A binder for this transglycosylase from Paenibacillus alvei faced a mixed chemical problem. The site combined strands and loops, which offered backbone groups for hydrogen bonding, with helices, and throughout it nonpolar side chains lay among polar and charged ones. The binder was a nanobody, whose loops had to accommodate both kinds of chemistry.

Target sequence: MNCTCNQCKHEFDIDVQSRVLFDDVEEMYFTCPKCSEHYRVTVSNTDIRKKIKQIQKATADGNVNRMKKLKKQVNKMVEDLKEEVKNHG

Starting nanobody: QVQLVESGGGSVQAGGSLRLSCAASGQTSSIDVLGWFRQAPGKEREGVAALDLRRGNTYYADSVKGRFTVSLDNAKNTVYLQMNSLKPEDTALYYCAAGRGLFLFLVTRELIDYWGQGTQVTVSA

Folding the sequences together gives this model.
């Protein structure tokens, strides 16, 4: 995927990176290579990353009910984690 | 509980233009990204373009960059795909998609929450 930077209007191919914020919490992000504008893709912890793998397996197996249940759980976990990250400090 | 309804598909000669629409309705406040995927016969569904509703960034597949433009009418909860300089290779069923976070569109489409029914685009040589 190609992105146009909001800040400097530079066009670039996205290169998603990861970093540890604290504990087991990671941020996936990319940056504009020209102006270094930071773009958060998501935050995750160990439990979220494990459930994402379970979703991928359930999807590949055609288990629609399990996939839907896991997606609801992950969505709530990510929203809760976003709030934890916001308050960390 | 979001419904996505596509329209605007059709047949056009190479070099022509089409504008696809995707109207979103229901509980749209939780949607962070709206975008377009396409699927040609015998091929896997691929991402075409996406719009981050929170930051306003647009994203394009390399094969459509410079020819396609995604945009939003916020008042109508409608995302558009303006398709210019169409090629026979653009022939596909085009799907609107919606979800939470860029992760769905950039990394893992399996987490996409909502799909439209699809609208056919056919480009003849």
């Amino acid at each position: 995927m190609n992105c146009t930077c909001n800040q400097c209007k530079h066009e670039f191919d996205i290169d998603v990176q990861s970093r540890v914020l604290f504990d087991d919490v990671e941020e996936m992000y990319f940056t504009c290579p020209k102006c270094s504008e930071h773009y958060r893709v998501t935050v995750s912890n160990t439990d979220i990353r494990k459930k994402i793998k379970q979703i991928q397996k359930a999807t590949a197996d055609g288990n629609v009910n399990r996939m839907k249940k896991l997606k609801k759980q992950v969505n709530k976990m990510v929203e809760d984690l976003k709030e934890e990250v916001k308050n960390h400090g | 509980q979001v419904q996505l309804v596509e329209s605007g598909g059709g047949s056009v000669q190479a070099g022509g233009s089409l504008r696809l629409s995707c109207a979103a309705s229901g509980q749209t406040s939780s949607i962070d990204v709206l975008g377009w995927f396409r699927q040609a016969p015998g091929k896997e569904r691929e991402g075409v373009a996406a719009l981050d509703l929170r930051r306003g960034n647009t994203y394009y597949a390399d094969s459509v960059k410079g020819r396609f433009t995604v945009s939003l009418d916020n008042a109508k909860n409608t995302v558009y795909l303006q398709m210019n300089s169409l090629k026979p290779e653009d022939t596909a069923l085009y799907y609107c998609a919606a979800g939470r976070g860029l992760f769905l569109f950039l990394v893992t489409r399996e987490l996409i929450d909502y799909w439209g029914q699809g609208t056919q685009v056919t480009v003849s040589a």

All structures and outcomes here came from computational prediction of the interface, not from measurement. Residues were numbered sequentially along each chain, without an antibody numbering scheme. Each variant was made from the best design so far, called the reference, and compared with it.

R100I/L111S changed two residues in the nanobody's CDR3. Arg100 had grazed the target's Asn75, while Leu111 lay against its helical Ile52 and Ile55. In simulations, the variant bound far less favorably than the reference. No reliable pose emerged. Putting a small polar serine against two isoleucines may have been costly, but the substitutions were not separated.

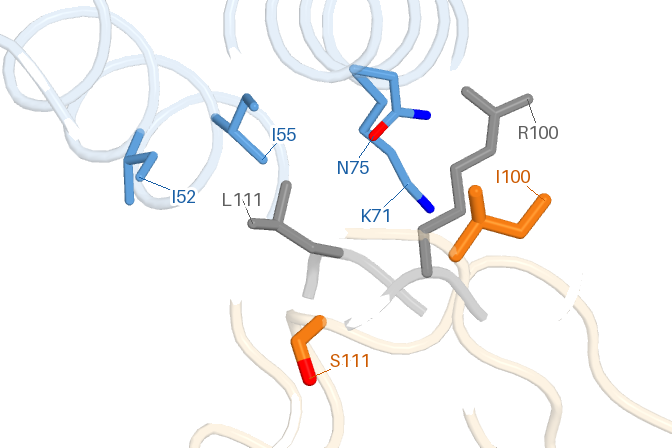
R100I/L111S laid onto the earlier pose, with old side chains gray, new ones orange and target Ile52, Ile55, Lys71 and Asn75 blue. Each close-up shows one of several predicted models, with close polar atoms joined by dashes; the description keeps to bonds found in a majority of the models.

R55L altered CDR2, where Arg55 formed a salt bridge with target Glu37, hydrogen-bonded to the backbone of His38 and rested on Tyr39. Its own backbone bonded to target Asn6. The predicted interaction was weakened. Leucine kept the Asn6 and Tyr39 contacts but had no polar group for Glu37 or His38, and apparently offered nothing in exchange.

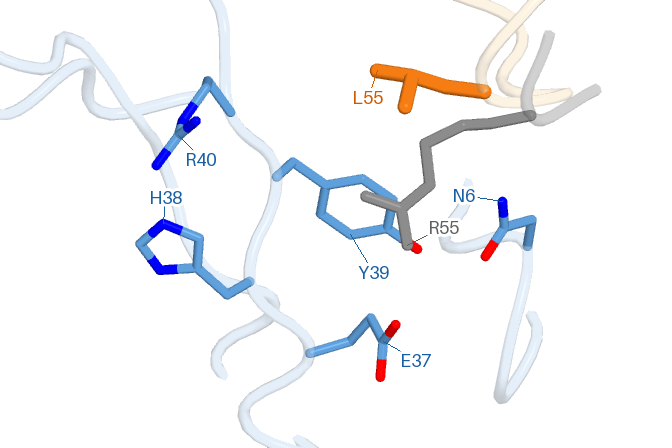
R55L with target Asn6, Glu37, His38 and Tyr39.

R55F/F103L replaced the same arginine along with CDR3 Phe103, which touched target Met28, Val41, Thr42 and Ile52. This variant was expected to bind less tightly than the reference. Phe55 lay against target Tyr39 and Arg40 but lost Glu37 and His38. Leu103 found no steady partner, and the nanobody's Leu106 and Val107 lost their nonpolar contacts. New polar bonds elsewhere seemed not to compensate.

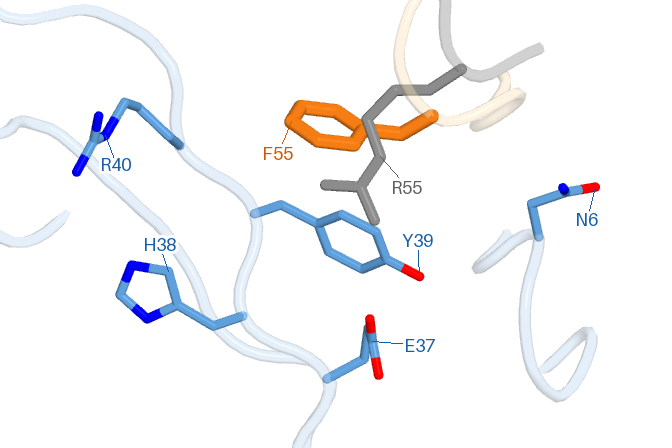
R55F with target Glu37, His38, Tyr39 and Arg40.

R100H exchanged the arginine that brushed target Asn75. Computed binding was essentially unaffected, and the reference stayed. Histidine made no steady contact, suggesting that this position contributed little.

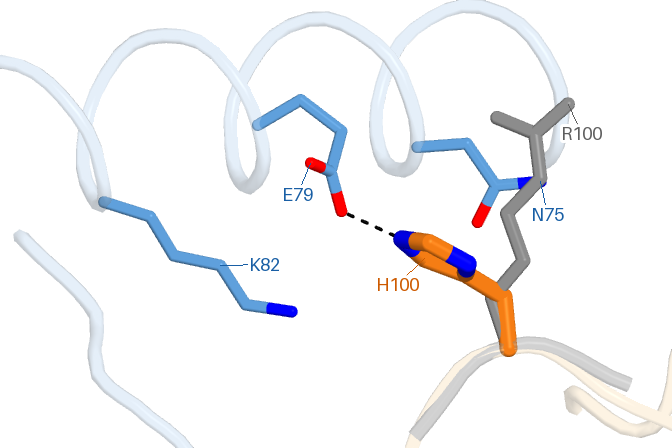
R100H with target Asn75, Glu79 and Lys82.

R54E/R55N changed CDR2 Arg54, which had no steady partner, and Arg55, with its salt bridge to target Glu37. The pair was predicted to strengthen the complex and became the reference. Glu54 made no steady contact either, and Asn55 kept only Asn6 and Tyr39. Elsewhere, nanobody Asn57 gained a hydrogen bond to the backbone of target Asn6, while Tyr59 reached target Met1 and Leu102 reached target Phe30. The salt bridge was therefore dispensable in this setting. The loops may have settled better, though neither substitution could be credited alone.

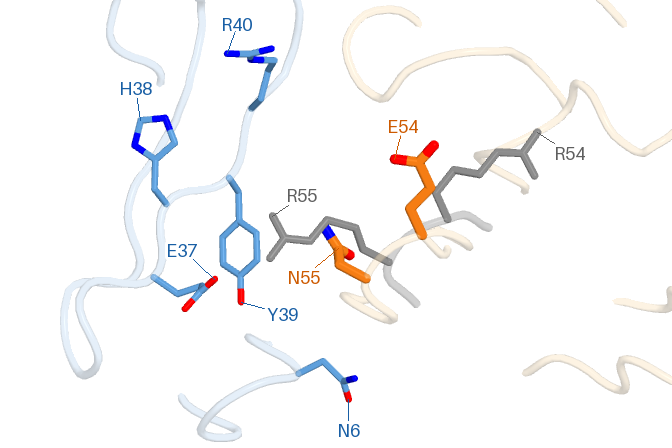
R54E/R55N with target Asn6, Glu37, His38 and Tyr39.

Y59I/E110I involved both loops. In CDR2, Tyr59 nestled among target Met1, Cys3, Ile14 and Phe30. In CDR3, Glu110 lay against target Thr59 and bonded through its backbone to Lys71. The modelled variant bound far less favorably than the reference. Without a dependable pose, the loss could not be traced to particular contacts.

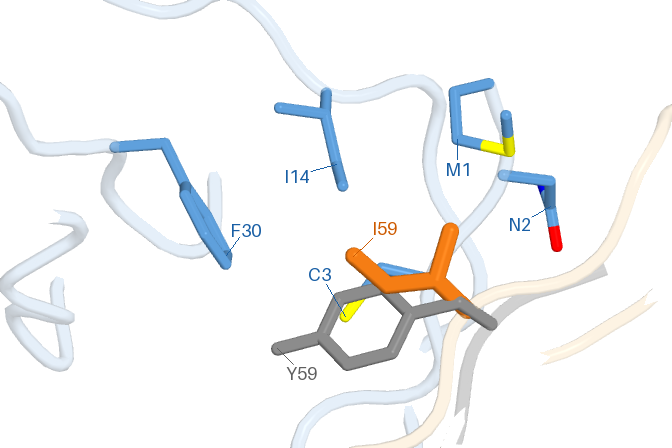
Y59I with target Met1, Cys3, Ile14 and Phe30.

Y59N/E110A put smaller residues at those positions, facing the same nonpolar cluster and target Thr59. The predicted interaction was greatly weakened, again with no settled pose. Asparagine was plausibly too small and polar for the cluster, although alanine may have shared the blame.

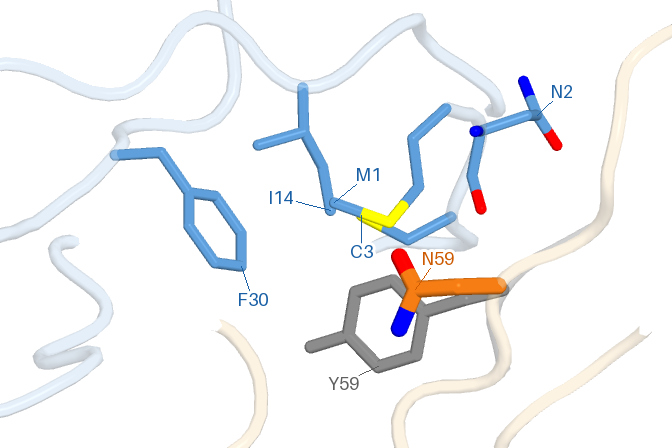
Y59N with target Met1, Cys3, Ile14 and Phe30.

N57I replaced a CDR2 asparagine that touched target Cys3 and Tyr39 and hydrogen-bonded to the backbone of Asn6. The variant was expected to bind far less tightly. Isoleucine touched target Cys5, Asn6 and Tyr39, but the hydrogen bond and Cys3 contact were gone. So was the backbone pairing of nanobody Thr58 with target Thr4, suggesting that the asparagine helped align the neighboring chain.

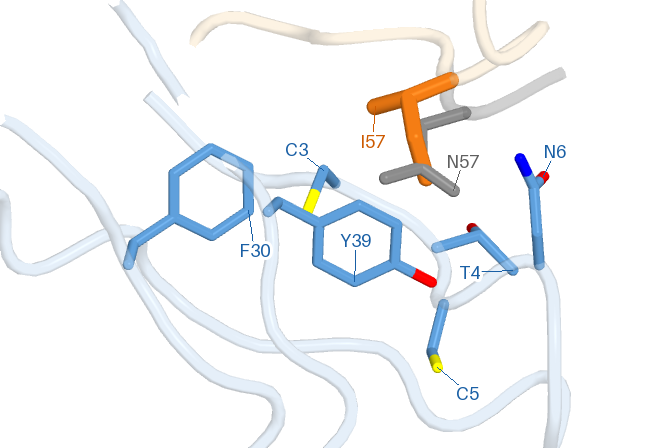
N57I with target Cys3, Thr4, Cys5, Asn6 and Tyr39.

Y59L/I112T changed the tyrosine in the target's nonpolar cluster and CDR3 Ile112, whose backbone bonded to target Lys71. Computed binding was sharply diminished. No trustworthy pose was available to show which substitution mattered.

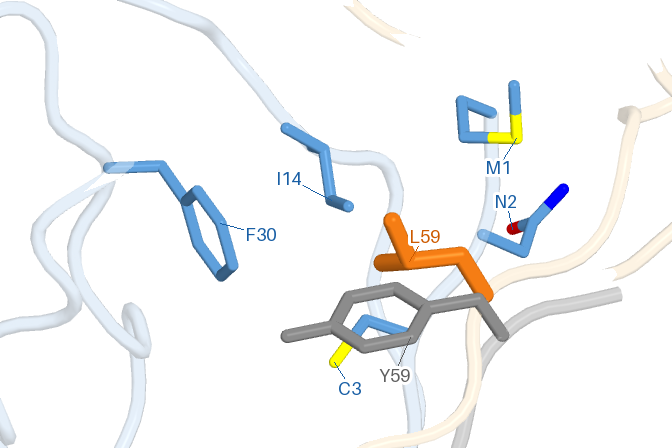
Y59L with target Met1, Cys3, Ile14 and Phe30.

Y59I alone removed the ring lying among target Met1, Cys3, Ile14 and Phe30. It was predicted to weaken the complex severely. Isoleucine retained only Met1 and Ile14. Nanobody Asn57 also lost its Cys3 contact and Asn6 bond, and Asn55 left target Tyr39. The broad aromatic ring thus appeared both to fill the cluster and to support the rest of CDR2.

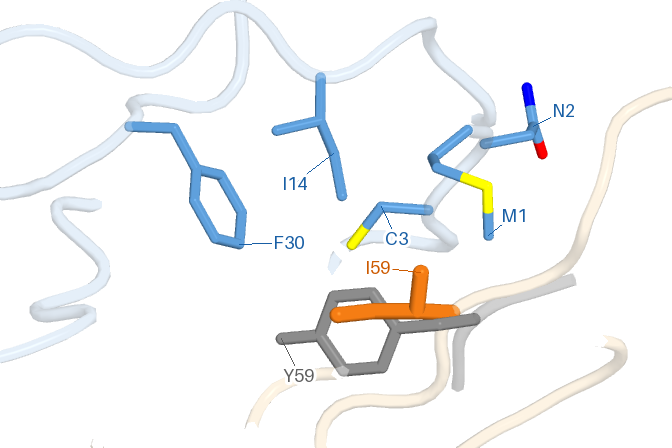
Y59I with target Met1, Cys3, Ile14 and Phe30.

N57R/Y59V replaced both the asparagine bonded to target Asn6 and the tyrosine beside target Phe30. In simulations, the variant bound far less favorably and had no convincing pose. This was consistent with the single substitutions at both positions.

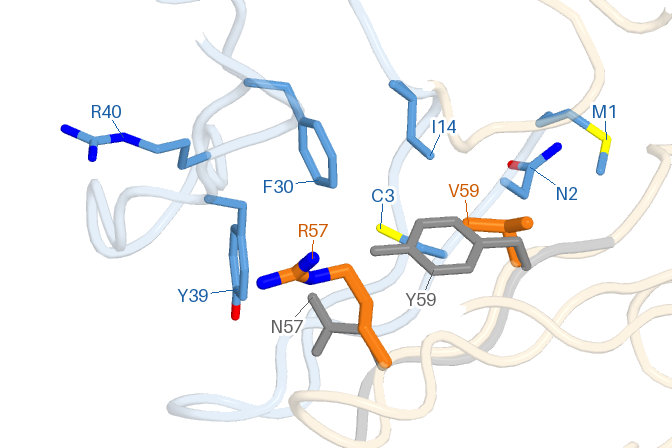
N57R/Y59V with target Cys3, Ile14, Phe30 and Tyr39.

N57L/R100H changed Asn57, with its Cys3, Asn6 and Tyr39 contacts, and Arg100, which in this reference rested on target Glu79. The modelled interaction was weakened. Leu57 touched target Asn6, Phe30 and Tyr39, and His100 touched Asn75. As with isoleucine, the Asn6 hydrogen bond and the pairing of nanobody Thr58 with target Thr4 vanished. Since R100H had been neutral in the starting design, leucine was the likelier cause.

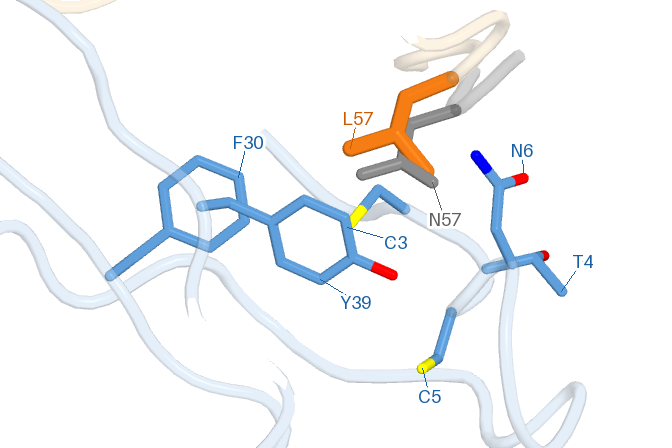
N57L with target Cys3, Thr4, Asn6, Phe30 and Tyr39.

L104G removed a CDR3 side chain that had no steady target contact. The variant was expected to bind more tightly and became the reference. The contacts did not explain this: glycine gained no partner, and nanobody Tyr59, Leu102 and Leu111 lost touch with target Met1, Phe30 and Lys71, respectively. Glycine's backbone freedom may have eased the loop's conformation.

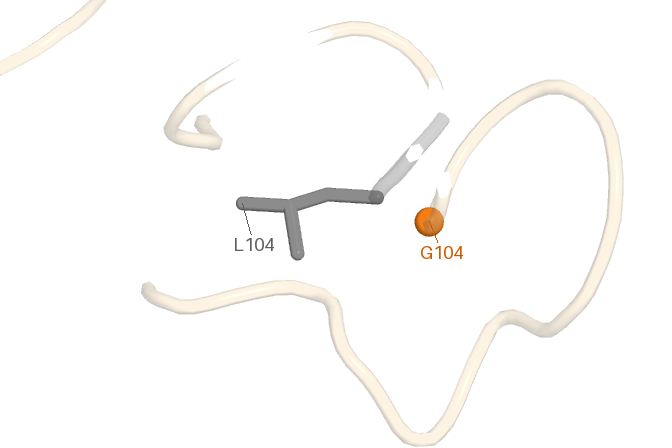
L104G, with no target residue close enough to be drawn.

Y59I was then made in this reference, where the tyrosine touched target Cys3, Ile14 and Phe30. Predicted binding was diminished, though less severely than before. Isoleucine reached Met1, Cys3 and Ile14, while nanobody Leu102 and Leu106 took up Phe30, perhaps softening the loss. Yet nanobody Asn55 and Asn57 shed the same contacts as earlier, again suggesting that the ring supported its neighbors.

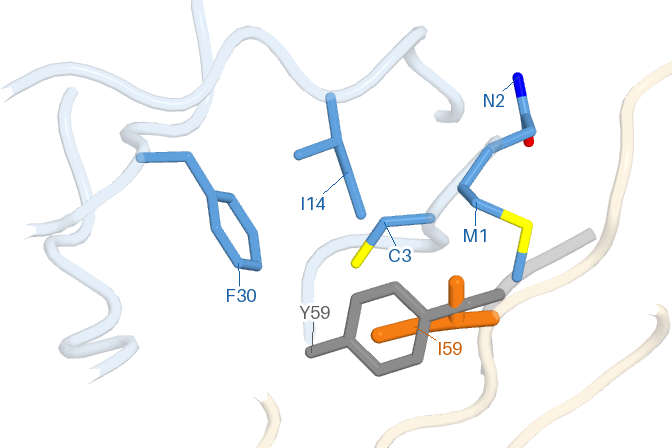
Y59I with target Met1, Cys3, Ile14 and Phe30.

F103I/L111I changed CDR3 Phe103, lying on target Met28, Val41, Thr42 and Ile52, and Leu111, lying on target Ile55. The pair was predicted to strengthen the complex and became the reference. Ile103 kept only Thr42, and Ile111 merely grazed target Ile55, Lys71 and Val74. The gains lay elsewhere: nanobody Leu102 regained target Phe30, Glu110 met target Gln56, and framework Lys65 formed a salt bridge with target Glu11. The branched side chains may have reseated the loop, but their individual effects remained unknown.

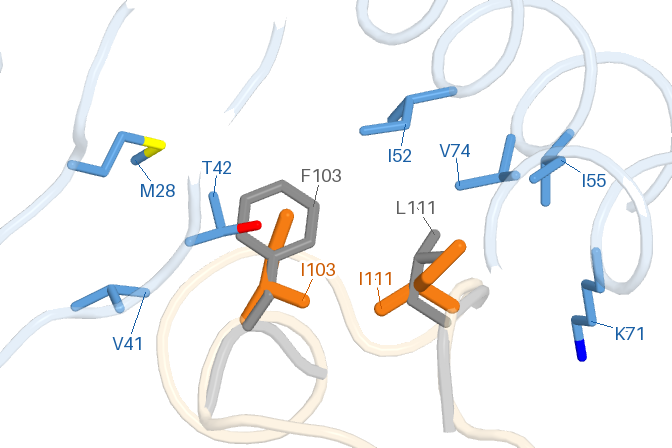
F103I/L111I with target Met28, Val41, Thr42, Ile52, Ile55, Lys71 and Val74.

I103T/D113H replaced CDR3 Ile103, against target Thr42, and Asp113, hydrogen-bonded to target Asn75. The modelled variant bound far less favorably, with no reliable pose. Either the loss of nonpolar surface or the loss of the carboxylate could have been responsible.

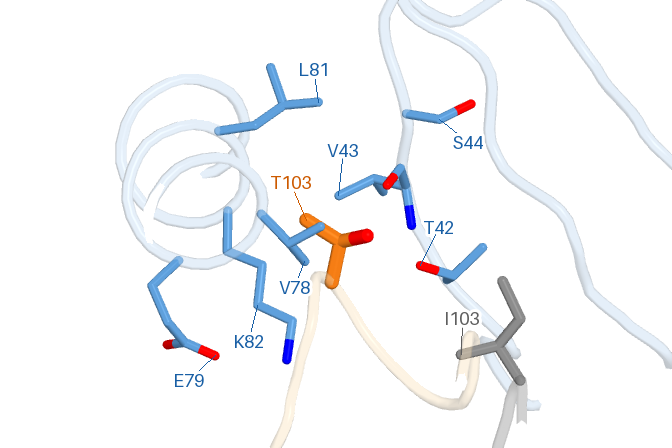
I103T laid onto the earlier pose, with target Thr42, Val43, Ser44 and Val78.

The best design overall carried R54E/R55N/F103I/L104G/L111I. It was predicted to bind far better than the start, with a confidently modelled interface.

Final nanobody: QVQLVESGGGSVQAGGSLRLSCAASGQTSSIDVLGWFRQAPGKEREGVAALDLENGNTYYADSVKGRFTVSLDNAKNTVYLQMNSLKPEDTALYYCAAGRGLIGFLVTREIIDYWGQGTQVTVSA

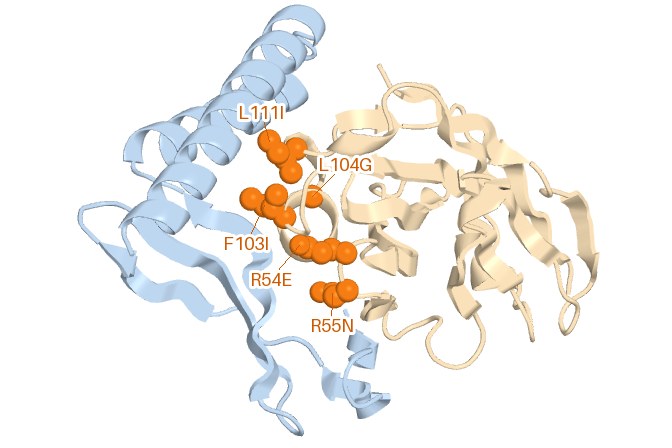
The final complex, with the target pale blue, the nanobody pale orange and side chains differing from the start as orange spheres.

The predictions favored a nanobody anchored through CDR2, with aromatic Tyr59 against target Cys3, Ile14 and Phe30, and small polar Asn57 bonded to the backbone of target Asn6. Beside them, the backbones of nanobody Thr58 and Tyr60 paired with target Thr4 and Asn2. Aliphatic replacements at 57 or 59 were best avoided. Position 55 fared better as asparagine, accompanied by Glu54, than as leucine or phenylalanine in the variants tried.

In CDR3, the favored design placed nonpolar residues at 102, 103, 106 and 107 against target Met1, Ile14, Met28, Phe30, Val41 and Thr42, with glycine at 104 and isoleucine at 111. Nanobody Glu110, Ile112 and Asp113 contacted the target's helices, including Lys71 and Asn75. Changes to those three, and polar residues at 103 or 111, warranted caution, although they had been tried only in pairs.